Designing a minibinder against toxin RelG

The surface of RelG that this binder covers consists of a strand near the target's N terminus and the helices that follow it, a mixture of exposed backbone, hydrophobic side chains and acidic groups. The binder is an 89-residue miniprotein.

Target sequence: MVWTIEFQEKPLKQLEKLGKTNATRIVSFLTDRIAMDGNPRRTGQALQGSELGNYWRYRVGDYRILCDIQDNKLVVLVIEIGHRKEVYR

Starting binder: EKRLRLIPAKFKDKKGNPEIVTIANTGVYVRRKGEIVLVFKESPKLFGEGKKIEKDEKKKEFAEVLEKFKNNEDPEEVIKEAIEILKKL

Structures and outcomes alike are computed, with each effect resting on how a prediction rates the interface. Every mutant is built from the incumbent, the best design so far, and compared with it.

At the start, the binder's first strand pairs with the target's strand, L4 hydrogen bonding to the backbone of target F7 and L6 to that of target I5. Binder K2, R3 and R31 form salt bridges with target E16, E6 and D32 respectively, and a binder loop carrying L46 and F47 rests against the helical surface.

The first mutant changes R to Q at position 3 and L to D at position 46. Its engagement with the target likely fades. Neutral glutamine cannot keep R3's salt bridge with target E6 and only grazes that area. Aspartate gives up L46's hold on target L15 and A23, a hydrophobic patch poorly suited to a charge. Binder R5 picks up a bridge to target E6, apparently without making good the losses.

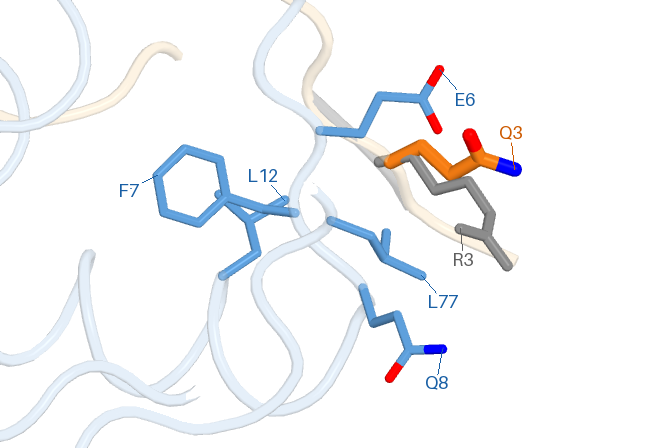
R to Q at binder position 3 beside target E6, F7 and L12, with the old side chain gray, the new one orange and target residues blue, as in all close-ups. The close-ups each come from a single predicted structure, whose polar contacts are dashed; some don't hold up in repeat predictions, and the text doesn't count them.

With L to S at position 6, I to L at position 7 and R to Q at position 31, predicted binding drops sharply. S6 keeps the strand pairing and adds a hydrogen bond to the backbone of target I5, while position 7 shifts from target V2 to T4. Q31 loses the salt bridge with target D32. New bridges form elsewhere, but binder K2 lets go of target L12 and E16, so the damage may extend beyond the substituted sites.

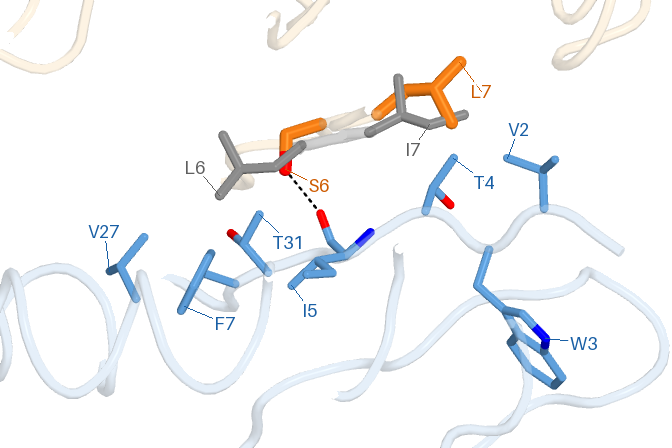
L to S at position 6 and I to L at position 7, with target V2, T4, I5 and F7.

Changing A to T at position 9, L to M at position 46 and E to D at position 76 is likely very detrimental to binding. Methionine lies against target L12 and E16 instead of L15 and A23. The shorter D76, in the binder's second helix, no longer reaches target V2, and T9 loses alanine's faint contact with target M36. Any of these could contribute.

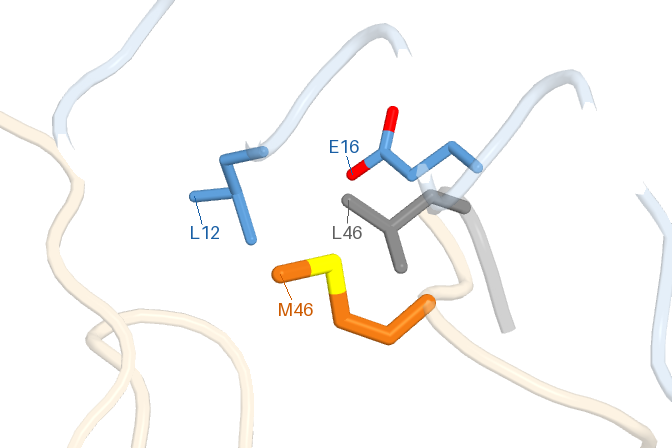
L to M at position 46 near target L12 and E16, with the old binder laid onto the new pose.

Under I to T at position 20 and L to N at position 38, modelled binding is much worse. The complex cannot be placed reliably, so there are no new contacts to read. I20, on the second strand, had leaned on target M36, whereas L38 had no stable contact with the target. Making both strand residues polar may weaken the binder's own fold as well as that hydrophobic contact.

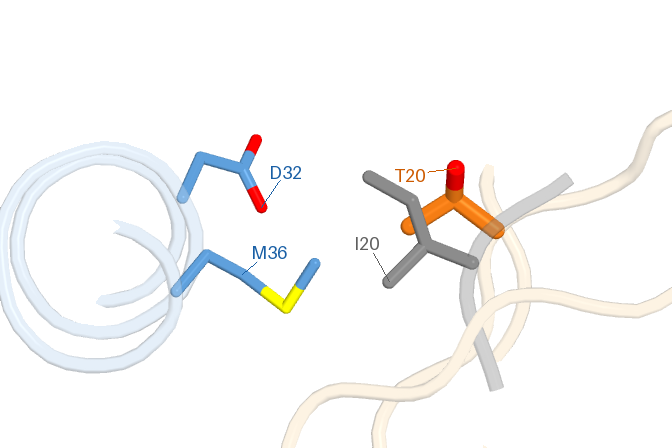
I to T at position 20, with target D32 and M36.

The next mutant takes E to D at position 1, L to A at position 6 and I to L at position 20. Its affinity is estimated to be far below the incumbent's. D1 puts a negative charge close to target E9, and L20 meets target D32 in place of M36. A6 keeps its backbone hydrogen bond to target I5, which suggests that strand pairing alone is insufficient.

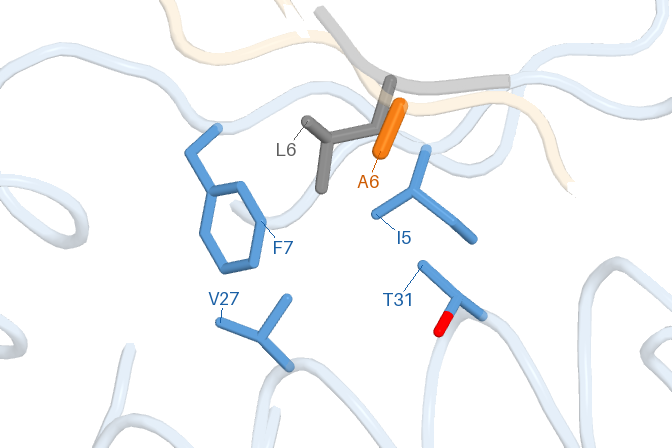
L to A at position 6, with target I5, F7, V27 and T31.

With A to E at position 9, K to G at position 33 and V to I at position 78, engagement likely fades severely. No dependable binding arrangement emerges. Of the original residues only A9 touched the target, lightly, at M36, so the contacts do not explain a loss this large.

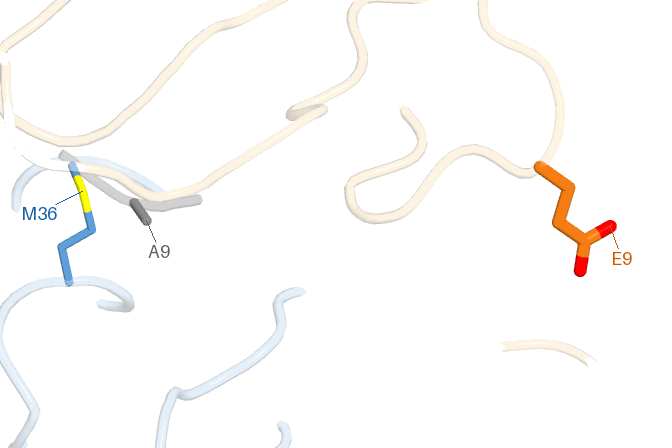
A to E at position 9 near target M36, with the mutant laid onto the earlier design's pose.

Given L to M at position 4, L to K at position 46 and E to I at position 76, computed binding falls steeply. The binder's placement is again uncertain. The original side chains covered target F7 and L12, L15 and A23, and V2 respectively, so separate parts of the interface are disturbed together. Lysine at 46 plausibly suits its hydrophobic patch no better than aspartate.

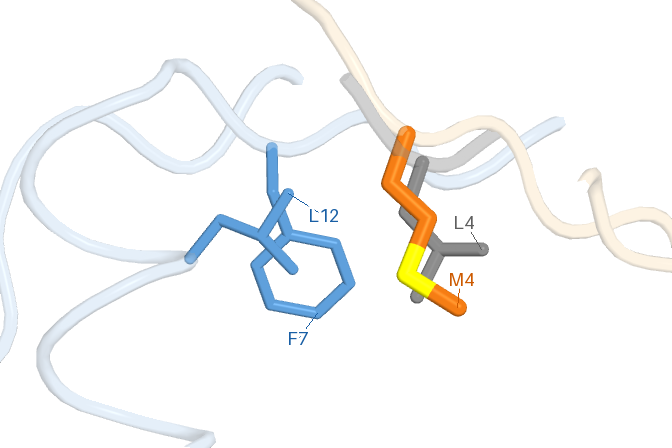
L to M at position 4, with target F7 and L12.

Pairing E to D at position 1 with L to G at position 4 is likely to be highly detrimental. Glycine retains the backbone hydrogen bond to target F7 but has no side chain to cover F7 and L12, and it generally makes a strand more flexible. D1 again sits near the like charge of target E9, and binder K2 loses its bridge to target E16.

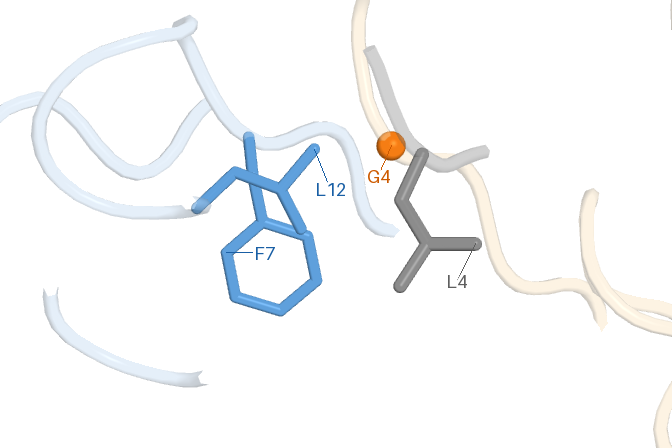
L to G at position 4, with target F7 and L12.

Under L to F at position 6, P to M at position 8 and P to Q at position 75, predicted binding is far worse. Locally the changes look attractive: F6 reaches target I5, F7 and T31, M8 keeps proline's contacts with target T31, A35 and M36, and Q75 hydrogen bonds to target T4. However, binder K2 leaves target L12 and E16, and binder L46 leaves target A23. Extra bulk in the strand may shift how the binder sits.

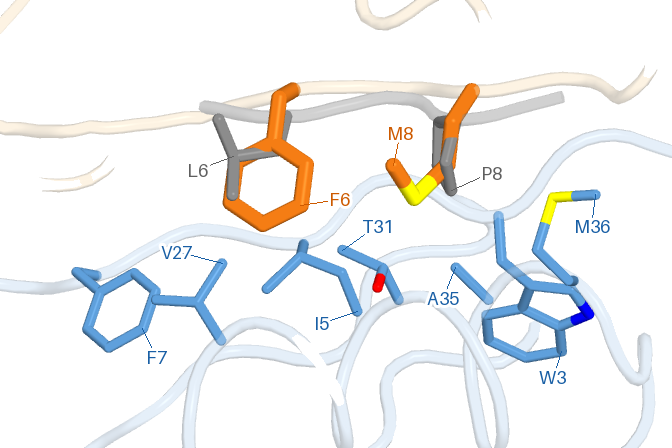
L to F at position 6 and P to M at position 8, with target I5, F7, T31, A35 and M36.

Another mutant combines L to M at position 4, L to F at position 6 and R to G at position 31. Its estimated affinity is much lower than the incumbent's. F6 contacts target I5 and F7, but M4 keeps only target L12 among leucine's side-chain partners. Glycine removes the salt bridge to target D32, and binder I20 comes off target M36.

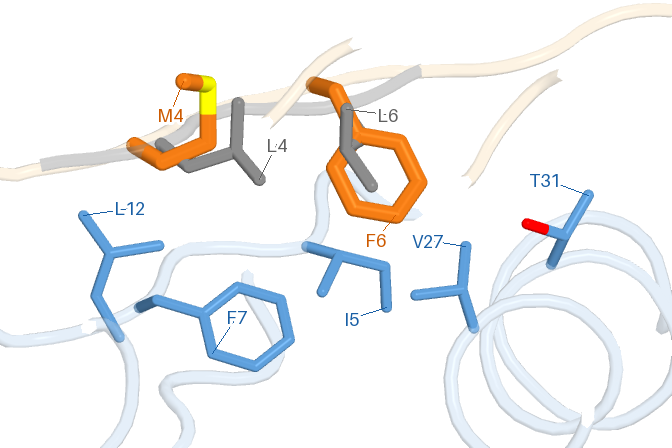
L to F at position 6 and L to M at position 4, with target I5, F7 and L12.

With K to Y at position 2, R to Y at position 3 and R to Y at position 31, engagement likely weakens greatly. Y2 still lies on target L12 and hydrogen bonds to target E16, Y3 only brushes the target, and Y31 rests on target S28. The salt bridges these positions made to target E16, E6 and D32 are all gone, suggesting that aromatic contact is a poor replacement for positive charge here.

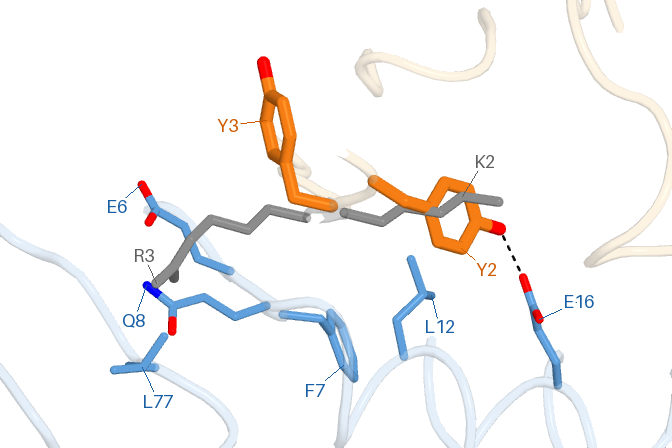
K to Y at position 2 and R to Y at position 3, with target E6, F7, L12 and E16.

Given K to L at position 58 and P to K at position 75, predicted binding rises. Position 58, in the first helix, makes no lasting target contact either way. Where P75 hardly reached target T4, lysine hydrogen bonds to it and to the backbone of target K73 and L74, and lies along target V2. Binder I79 also settles onto target V2. The long hydrogen-bond donor at 75 is the likelier cause, though it is not tested alone. Both substitutions are carried forward in the new incumbent.

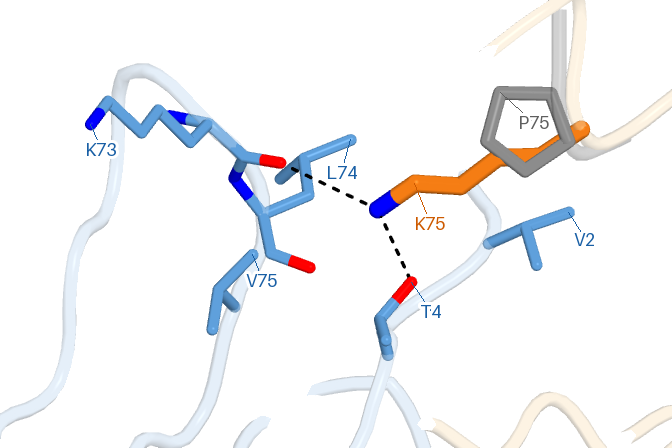
P to K at position 75, with target V2, T4, K73 and L74.

Changing K to P at position 10, I to D at position 53 and F to Y at position 69 is likely very harmful to binding. The prediction yields no trustworthy complex. K10 had lain against target M36, while the other residues had no regular target contact. Proline lacks a backbone hydrogen-bond donor and may distort the first strand, but the cause is unresolved.

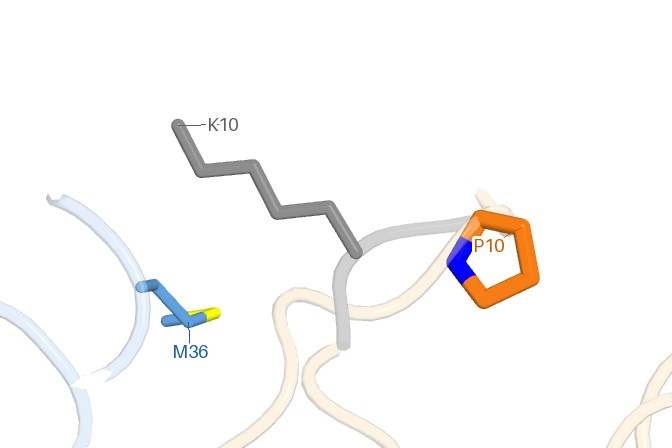
K to P at position 10 near target M36, with the mutant laid onto the earlier design's pose.

Under P to I at position 8, K to Y at position 10 and R to Q at position 31, expected binding is much worse. I8 gains target I5 but loses target M36, which Y10 only skims and binder I20 also releases. Q31 trades the salt bridge with target D32 for a hydrogen bond to target S28. Uncovering the methionine and losing the charge pair are both plausible costs.

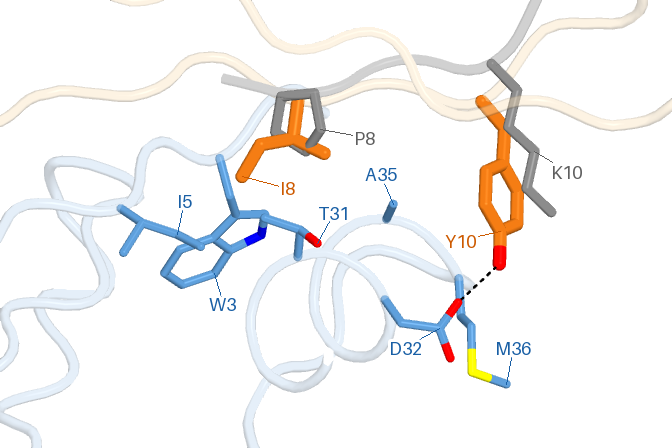
P to I at position 8 and K to Y at position 10, with target I5, T31, A35 and M36.

The next mutant takes K to R at position 2, P to A at position 8 and D to K at position 56. Its affinity is estimated to be higher than the incumbent's. Arginine preserves the contact with target L12, the bridge to target E16 and the incumbent's backbone hydrogen bond with target E9. A8 keeps target T31 and M36 while giving up A35, and position 56 stays clear of the target. Binder L6 now nestles against target I5 and V27, perhaps because a small residue at 8 lets the strand seat better. Credit cannot be divided, and all three substitutions pass into the new incumbent.

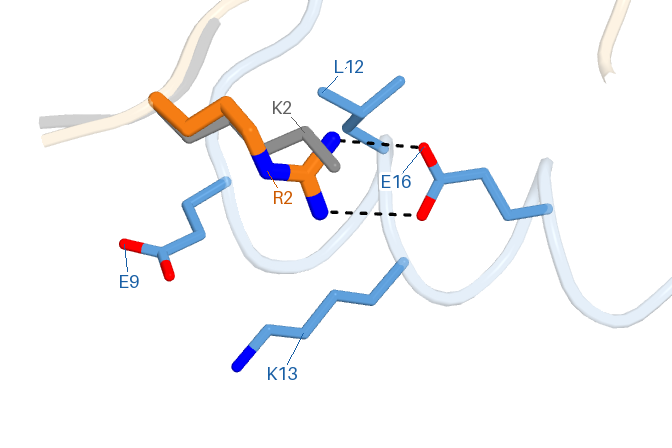
K to R at position 2, with target E9, L12 and E16.

With A to W at position 8, L to F at position 46 and F to S at position 47, engagement likely fades substantially. W8 touches target T31 and A35 but loses M36. F46 adds target L12 to leucine's current partners, L15 and E16. Meanwhile S47 abandons target V27, as does binder L6, so this valine loses hydrophobic cover from both strand and loop.

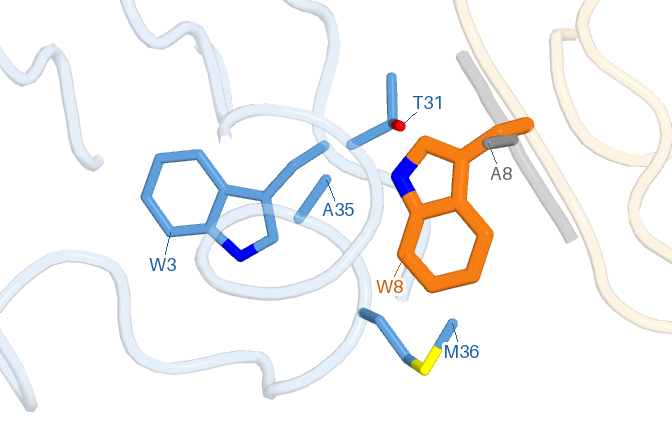
A to W at position 8, with target T31, A35 and M36.

Given R to K at position 2, K to L at position 52 and K to P at position 75, modelled binding drops. K2 retains the bridge to target E16 but not the backbone bond to target E9, and position 52 remains off the interface. P75 forfeits lysine's hydrogen bonds to target V2 and T4, and binder I79 leaves target V2. This supports lysine at 75 without isolating it.

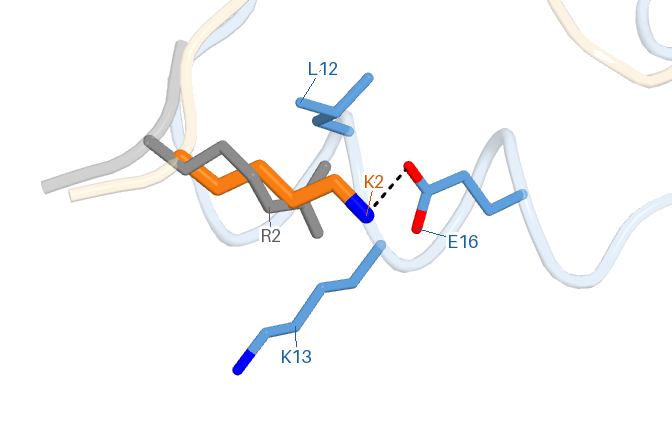
R to K at position 2, with target L12, K13 and E16.

Changing R to G at position 5 and F to V at position 47 is likely strongly detrimental. Glycine loses arginine's close contact with target E6 and may loosen the paired strand. Consistent with that, binder L6 slips off target V27 and binder A8 off target M36. V47 still reaches target V27, though its smaller size could also matter.

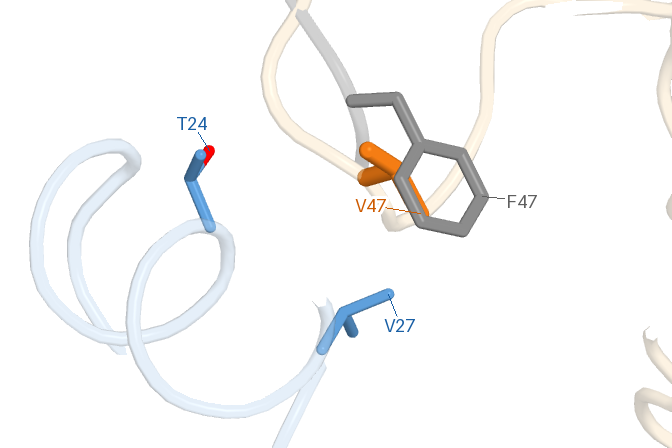
F to V at position 47, with target T24 and V27.

Under E to R at position 19 and E to K at position 35, predicted binding is essentially unaffected. Neither strand position contacts the target consistently before or after, so added positive charge seems to do little without a partner. The incumbent stays.

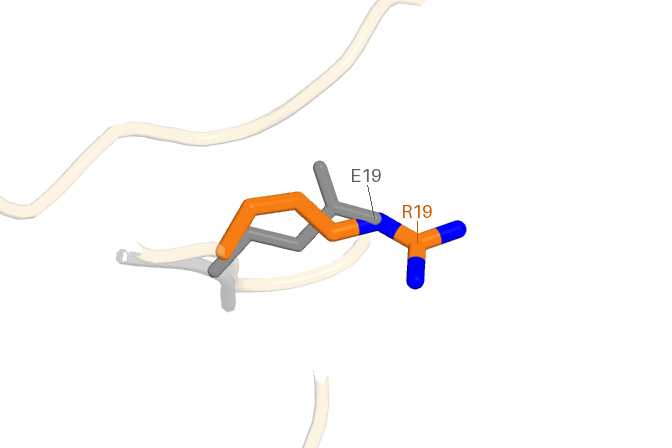
E to R at position 19, with no target residue close enough to be drawn.

The best design overall carries K to R at position 2, P to A at position 8, D to K at position 56, K to L at position 58 and P to K at position 75. It is predicted to bind better than the starting design, and its interface is modelled with confidence.

Final binder: ERRLRLIAAKFKDKKGNPEIVTIANTGVYVRRKGEIVLVFKESPKLFGEGKKIEKKELKKEFAEVLEKFKNNEDKEEVIKEAIEILKKL

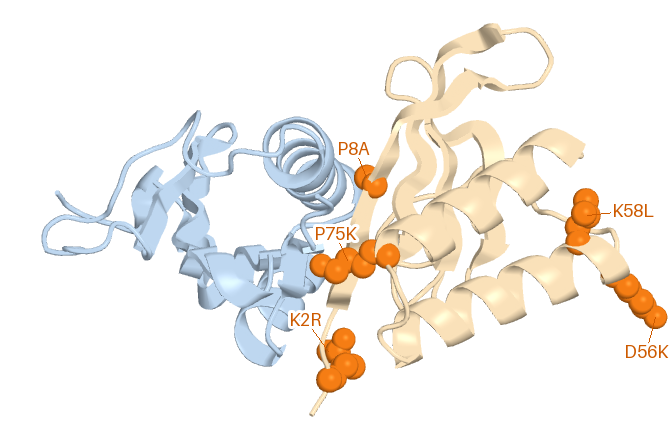
The final complex, with the target pale blue, the binder pale orange and side chains that differ from the start as orange spheres.

The predictions favor a binder strand paired with target I5 and F7, with leucine at binder position 4 covering target F7 and L12 and leucine at 6 meeting target I5 and V27. They favor a small residue at 8, joined by binder K10 and I20 around target M36, and hydrophobic L46 and F47 over target L15 and V27. Positive side chains are preferred at binder positions 2, 3 and 31, facing target E16, E6 and D32. At 75 they favor lysine, hydrogen bonding near target V2 and T4, with binder E76 and I79 alongside.

They disfavor glycine in the pairing strand, smaller or aromatic replacements at 6, bulk at 8, charge at 46 and neutral replacements for the salt-bridging residues. Because every mutant combines substitutions, these preferences are inferred from recurring patterns. The most useful of those is that a new local contact seldom accompanies better predicted binding when established contacts elsewhere give way.